The target is a BolA family transcriptional regulator from unclassified Candidatus Pelagibacter, possibly just one domain of it.

Target sequence: MNINELILNIEKKLKKEIPAEKIEIRDKTYLHKGHSSHTEGKHHIFLSIKCEELKKMSRIKYTKKIYKILDFEMKNFIHSIVIKLL

Starting nanobody, numbered sequentially along the chain: EVQLQASGGGLVQAGGSLRLSCAASRSISSLFNMGWYRQAPGKQRELVASIFRSGSTMYPDSVKGRFAISRDNAENTVYLQMNSLKPEDTAVYYCNTEDWRSRDFWGQGTQVTVSS

Here is the predicted structure of the unmutated complex.
């Protein structure tokens, strides 16, 4: 799966399950050039979300929720994900 | 808080089918996720099926194609259809829900026993 398809898929899945006002997804793979040899085809993702419902819970709890939604992508296409609430 | 009541377990021969039900005390359309877990003697509890508010489903490879989770929002009930059952599916089955604040609620277990 190429990075553009992955980003669209992540956005679609998150919008379906989370009442977010804004979702921004950026590819950070270029910052980890030497690491791609370990997980061929996996990406480093930066995820920014504006969502009042997520702000009401701890970072551990909203991270758990997002990981559950993205279970397939985390196993197959994502090497690392950084989550920031706006 | 959510109260969950699971039912439908029993004894069945290998190759057979069972349907588990989990009734929730409040609207399931307001919950983030509902699912089924199982625990065999001497093993850790494991997820076997999950359904999100949107209707999206998730299964581990061990049951994919044999188990199907579905829901009835009007009845506040989630079902697990288990087909092609194997002795390895023998376990206590628990339904679970997670609310929007990531709080987990568990039902009582129901025993499923698959004889060879």
């Amino acid at each position: 799966m190429n990075i553009n398809e992955l980003i669209l898929n992540i956005e679609k899945k998150l919008k379906k399950e989370i009442p977010a006002e804004k979702i921004e997804i950026r590819d950070k793979t270029y910052l980890h050039k030497g690491h791609s040899s370990h997980t061929e085809g996996k990406h480093h993702i930066f995820l920014s979300i504006k969502c009042e419902e997520l702000k009401k819970m701890s970072r551990i709890k909203y991270t758990k929720k997002i990981y559950k939604i993205l279970d397939f992508e985390m196993k197959n296409f994502i090497h690392s994900i950084v989550i920031k609430l706006l | 808080e959510v109260q969950l009541q699971a039912s439908g377990g029993g004894l069945v021969q290998a190759g057979g089918s069972l349907r588990l039900s989990c009734a929730a005390s409040r609207s399931i359309s307001s919950l983030f996720n509902m699912g089924w877990y199982r625990q065999a003697p001497g093993k850790q509890r494991e997820l076997v099926a999950s359904i999100f508010r949107s209707g999206s489903t998730m299964y581990p490879d061990s049951v994919k194609g044999r188990f199907a989770i579905s829901r009835d929002n009007a009845e506040n009930t989630v079902y697990l259809q288990m087909n092609s059952l194997k002795p390895e599916d023998t376990a206590v089955y628990y339904c679970n829900t997670e609310d929007w604040r990531s709080r987990d609620f568990w039902g009582q277990g129901t025993q499923v026993t698959v004889s060879s």

Every structure and change in binding here is predicted, not measured.

Binder F32, in CDR1, packs against target K65 and I69, both in helix. Can the F32Y mutant out-bind the starting design?

Result: No, it is predicted to fall far short. The mutant has no reliable pose, so its contacts are unknown. Tyrosine adds only a hydroxyl, which suggests that this spot lacks room or a partner for a polar group.

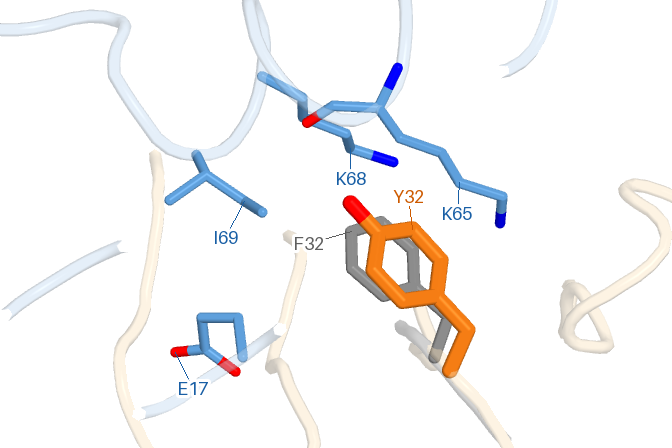
F32Y beside target E17, K65, K68 and I69, with the old side chain in gray, the new one in orange and target residues in blue. Dashes in these pictures mark polar contacts in a single prediction; the discussion ignores those that don't recur across predictions.

Binder F32 rests on target K65 and I69, while binder S56, in CDR2, hydrogen-bonds to target E17. Is the F32I/S56Y mutant predicted to be the better binder?

Result: No, it is predicted to be much worse, and no convincing complex emerges. Isoleucine lacks the flat aromatic face and tyrosine may be too long to replace serine's hydrogen bond, but the two effects cannot be separated.

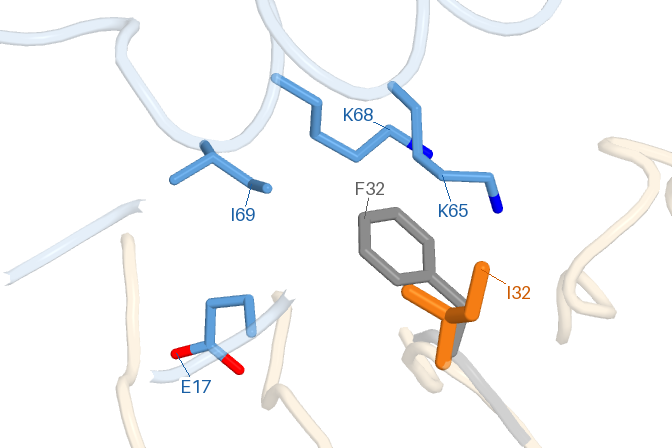
F32I near target E17, K65, K68 and I69, with the mutant laid onto the earlier pose.

Binder M58, in CDR2, lies against target D71. Does M58L make the association less stable?

Result: Yes, the predicted association is less stable. Without a dependable pose, contacts offer no explanation. Branched leucine may fit less readily than flexible methionine in these particular surroundings.

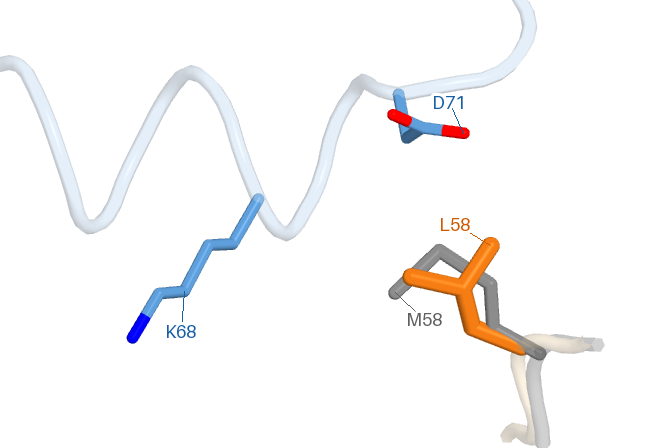
M58L with target K68 and D71.

Binder S102, in CDR3, sits against target K61 and hydrogen-bonds to its backbone. Does the S102M mutant gain or lose affinity?

Result: It loses a great deal of predicted affinity, and its placement on the target is uncertain. Methionine is longer and has no hydroxyl, so this position may need a small or polar side chain.

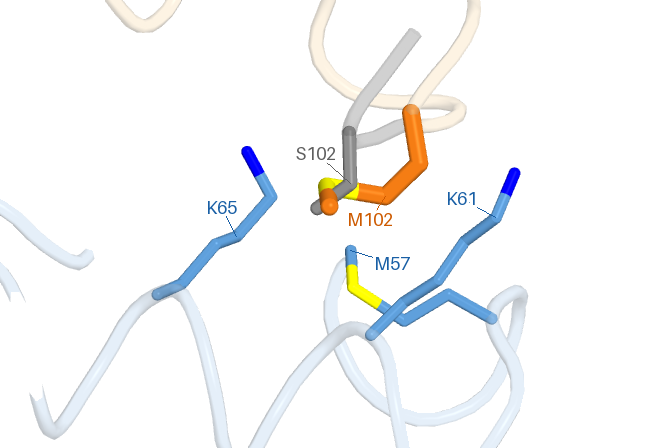
S102M among target M57, K61 and K65.

Binder F52, in CDR2, packs against target E17, K68 and I69. Suppose F52V were present. Would the nanobody become a poorer binder?

Result: Yes, a far poorer one by prediction, with no trustworthy pose. Valine is probably too short to cover the isoleucine and the nonpolar stems of the charged residues as the ring does.

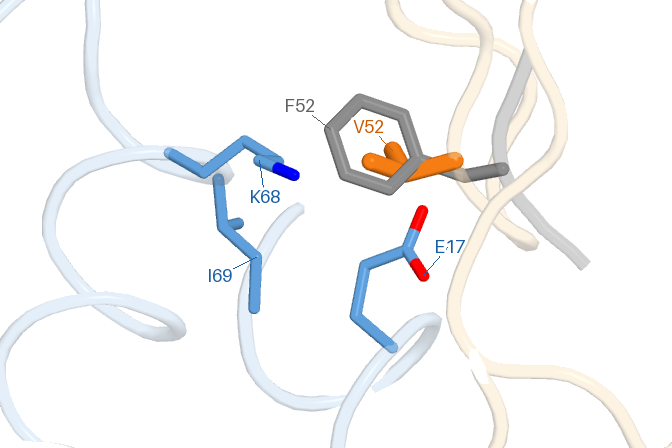
F52V facing target E17, K68 and I69.

Binder N33, in CDR1, packs against target K68, and binder R101, in CDR3, only grazes target K61. Can the N33S/R101S mutant out-bind the best design so far, still the starting one?

Result: Yes, it is predicted to, and both mutations are carried forward. S33 hydrogen-bonds to target K68, while S101 brushes target M57. Binder W100 gains packing on target E53 and L54, although binder S102 loses its hydrogen bond to the target K61 backbone. Serine may place an acceptor well for the lysine, and removing arginine may ease repulsion from a lysine-rich surface. Neither mutation is tested alone, so neither can claim the gain.

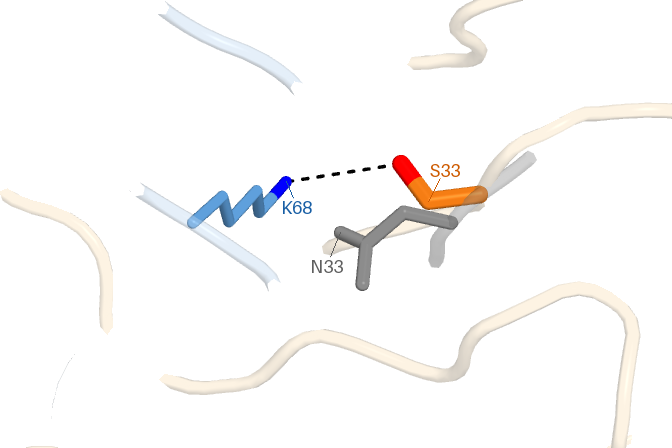
N33S next to target K68.

Binder S56 now hydrogen-bonds to target K16 and E17, and binder D99, in CDR3, makes a backbone hydrogen bond with target K65. Is the S56D/D99Y mutant predicted to bind better?

Result: No, it is predicted to be comparable, and is not kept. D56 forms a salt bridge with target K16 but brings its negative charge close to target E17. Y99 retains the backbone bond, and binder W100 loses its packing on target E53. Attraction and repulsion at position 56 may cancel, though the two mutations could also offset each other.

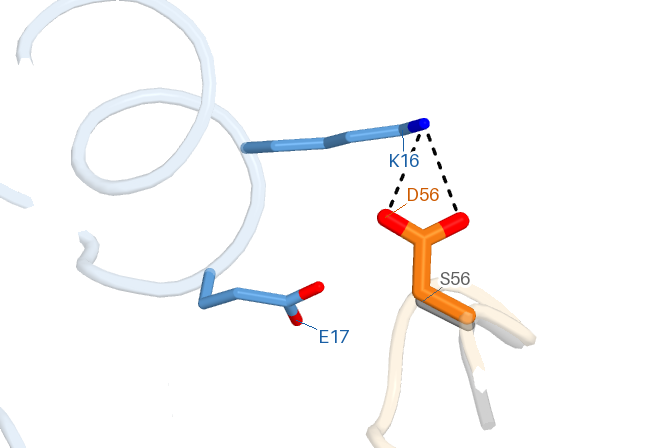
S56D beside target K16 and E17.

In the design carrying N33S/R101S, binder M58 packs against target K68 as well as D71. Does M58L make this association less stable?

Result: No, the predicted association becomes more stable, and M58L is kept. Leucine touches the same residues, so the contacts do not explain the gain. The same mutation hurts the starting design, which suggests that N33S/R101S alters the fit enough to suit a less flexible side chain. A mutation's value can depend on its background.

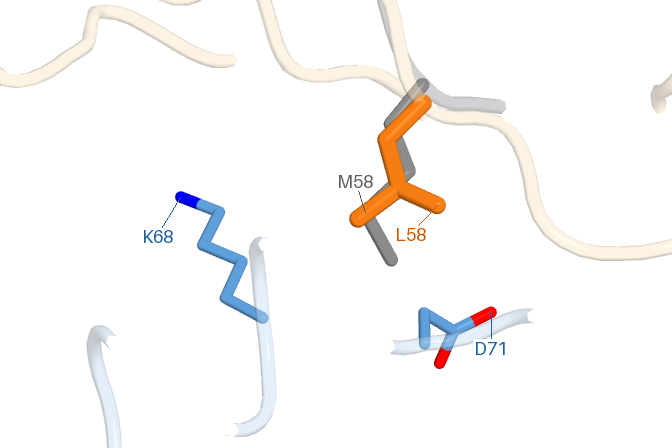
M58L against target K68 and D71.

Binder D99 holds target K65 through a backbone hydrogen bond. Does the D99N mutant gain or lose affinity?

Result: It gains predicted affinity, and joins N33S/R101S/M58L in the best design so far. N99 keeps the backbone bond, and binder S101 adds one with target K61. Since the bond to target K65 survives with aspartate, tyrosine or asparagine, the benefit is probably indirect, perhaps from a better-settled CDR3 loop.

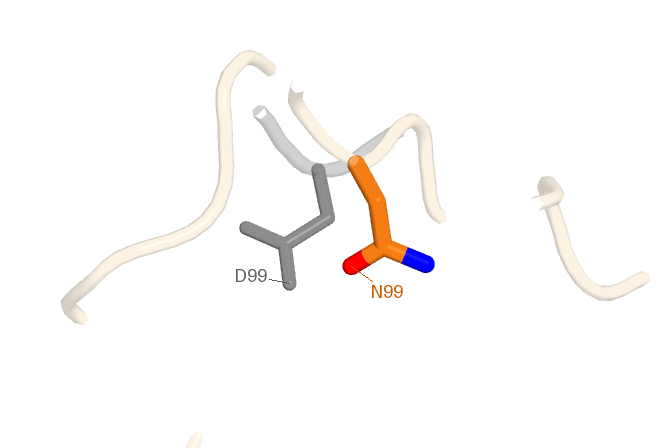
D99N, with no target residue close enough to be drawn.

Binder F32 still packs against target K65 and I69. Suppose F32Y were added to the N33S/R101S/M58L/D99N design. Would it become a poorer binder?

Result: Yes, the prediction is a much poorer one, again without a reliable pose. The hydroxyl is costly in both backgrounds, which strengthens the inference that this site favors a plain nonpolar ring.

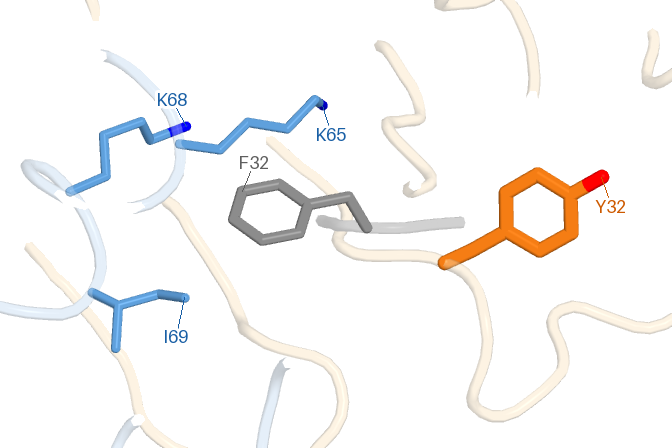
F32Y with target K65, K68 and I69.

Binder E98, in CDR3, forms salt bridges with target K65 and K68. Can the E98I mutant out-bind the best design so far?

Result: No, it falls well short in the prediction, and cannot be placed on the target with confidence. Isoleucine has no charge to offer the lysines, so the mutation probably removes an electrostatic anchor.

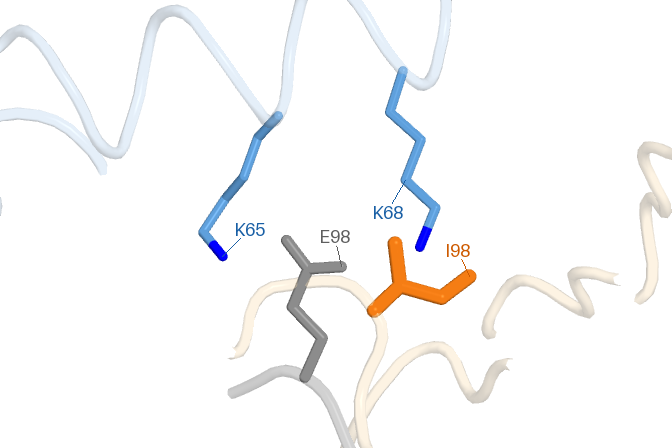
E98I near target K65 and K68, with the mutant laid onto the earlier pose.

Binder S102 now makes only faint contact with target K61. Is the S102R mutant predicted to be the better binder?

Result: No, it is predicted to be far worse, with no dependable pose. Arginine would bring positive charge near target lysines, but neutral methionine also does badly here, so size may be the shared problem.

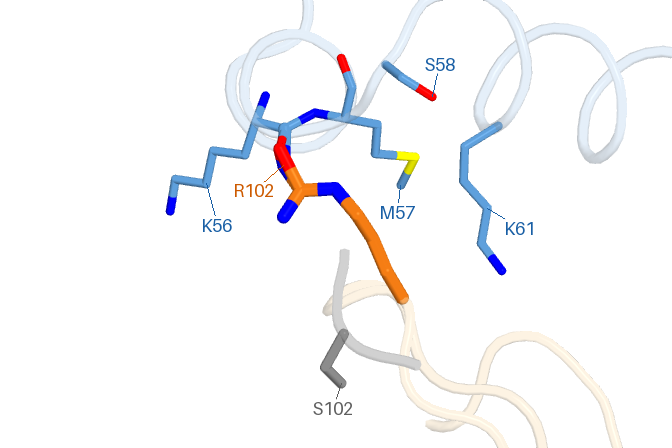
S102R among target K56, M57, S58 and K61.

Binder E98 pairs with target K65 and K68, while binder S102 skims target K61. Does E98I/S102M make the association less stable?

Result: Yes, the predicted association is much less stable. I98 merely packs against target K68. M102 packs against target K61, K64 and K65 and makes a backbone hydrogen bond with K64. Binder F32 gains contact with target K68, and binder D104 a salt bridge with target K64. However, binder S33 and L58 lose their hold on target K68, and binder S54 loses its backbone bond with target E17. The new contacts apparently cannot repay these losses and the missing E98 salt bridges.

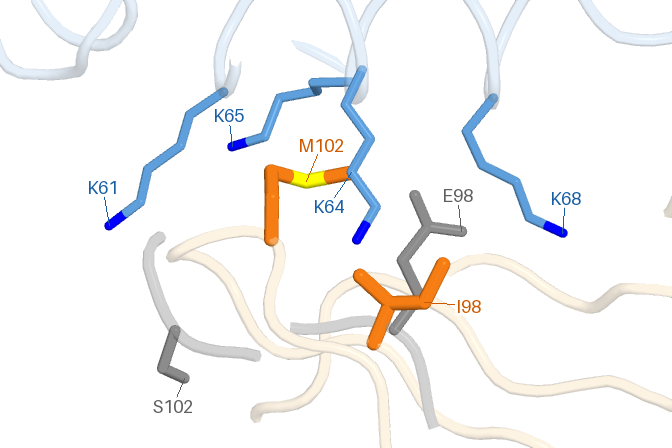
E98I/S102M with target K61, K64, K65 and K68, the earlier binder laid onto the new pose.

In CDR3, binder W100 packs against target P19 and M57, both in loops, and the helical E53. Binder S101 rests on target K56 and makes a backbone hydrogen bond with target K61. Does the W100K/S101N mutant gain or lose affinity?

Result: It loses predicted affinity heavily. The binder adopts a different pose, in which neither new residue keeps a steady contact. Trading a broad ring for a charged chain on this partly nonpolar patch is a plausible cause, but S101N may contribute too.

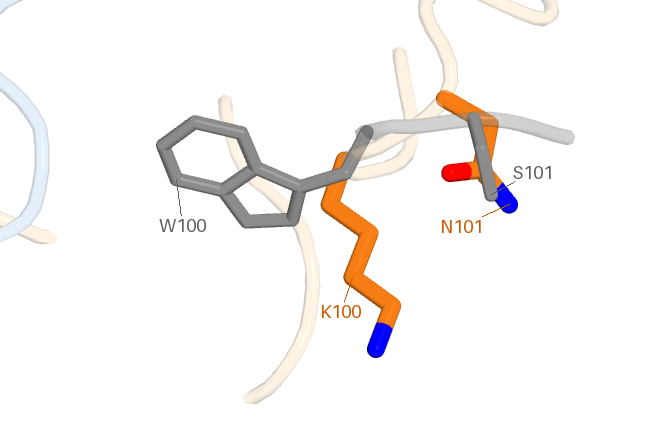
W100K/S101N, with the earlier binder laid onto the new pose and no target residue close enough to be drawn.

Binder L58 lies against target K68 and D71. Suppose L58E were present. Would the nanobody become a poorer binder?

Result: Yes, it is expected to be far poorer. E58 forms a salt bridge with target K13 but sits near the like-charged target E73. Binder S102 and D104 gain contacts with target K61 and K64 respectively, while binder S50 loses its hydrogen bond to target K68 and binder S54 loses its packing on target K16 and its backbone bond with target E17. Repulsion and lost nonpolar packing probably unsettle CDR2.

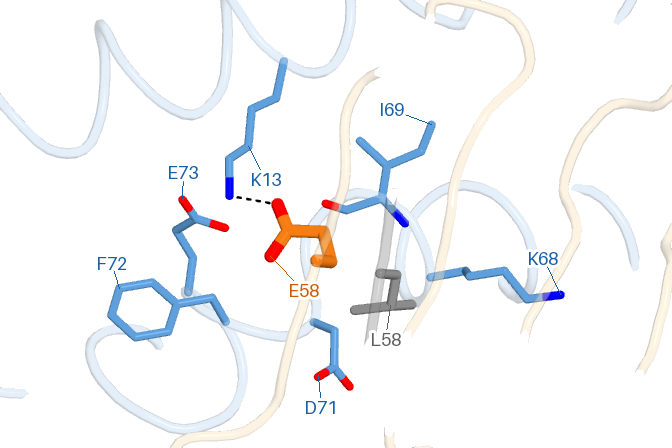
L58E among target K13, K68, I69, D71, F72 and E73.

Binder S54, in CDR2, packs against target K16 and hydrogen-bonds to target E17 through both backbone and side chain. Can the S54Y mutant out-bind the best design so far?

Result: No, it is predicted to fall far behind. The pose shifts and Y54 finds no lasting contact. Binder S50 and L58 let go of target K68, and binder S56 loses its hydrogen bond to target K16. The ring is probably too large for so close an approach.

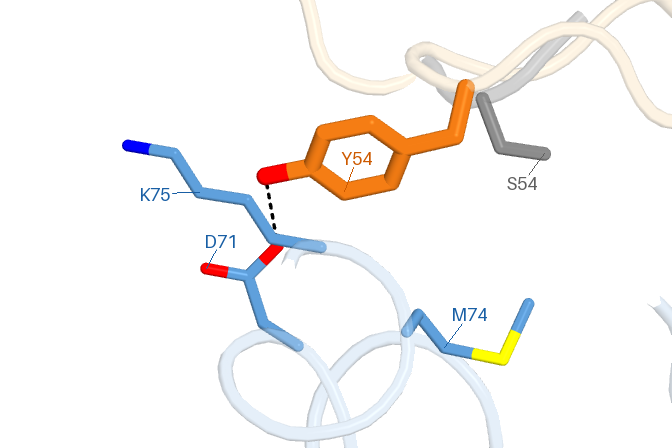
S54Y with target D71, M74 and K75, the earlier binder laid onto the new pose.

The best design overall is N33S/M58L/D99N/R101S. It is predicted to bind far better than the starting nanobody, although its modelled interface is only moderately certain.

Final sequence: EVQLQASGGGLVQAGGSLRLSCAASRSISSLFSMGWYRQAPGKQRELVASIFRSGSTLYPDSVKGRFAISRDNAENTVYLQMNSLKPEDTAVYYCNTENWSSRDFWGQGTQVTVSS

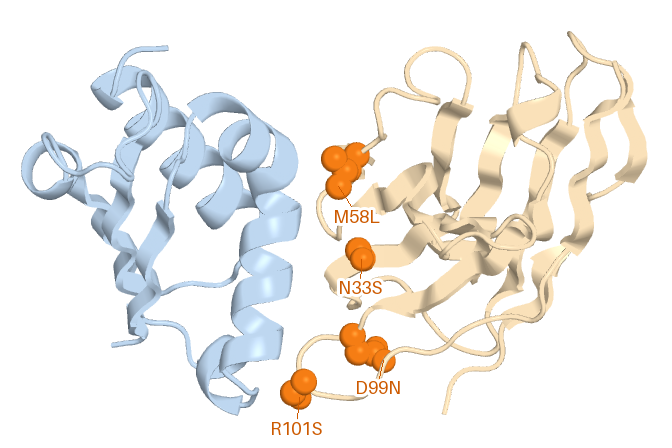
The final complex, with the target in pale blue, the binder in pale orange and the side chains that differ from the start as orange spheres.

The predictions favor a binder that meets the target's helical K65, K68 and I69 with both charge and nonpolar packing. Binder E98 supplies the acid for the lysines, F32 and F52 lay phenyl rings against target I69 and its neighbors, and S33 and S50 hydrogen-bond to target K68. Beside target K16 and E17, small hydroxyl side chains suit binder positions 54 and 56. Binder position 58 favors a nonpolar residue against target K68 and D71, with leucine preferred once N33S/R101S is present. In CDR3, the favored arrangement is asparagine at 99, tryptophan at 100 covering target P19, E53 and M57, and serines at 101 and 102.

The predictions argue against adding a hydroxyl to binder F32, shrinking F52, replacing E98 with a nonpolar residue, placing an acid at 58, or putting bulky side chains at 54 or 102. On this surface of mixed charges, a new salt bridge is no assurance of better predicted binding when a like charge lies close by.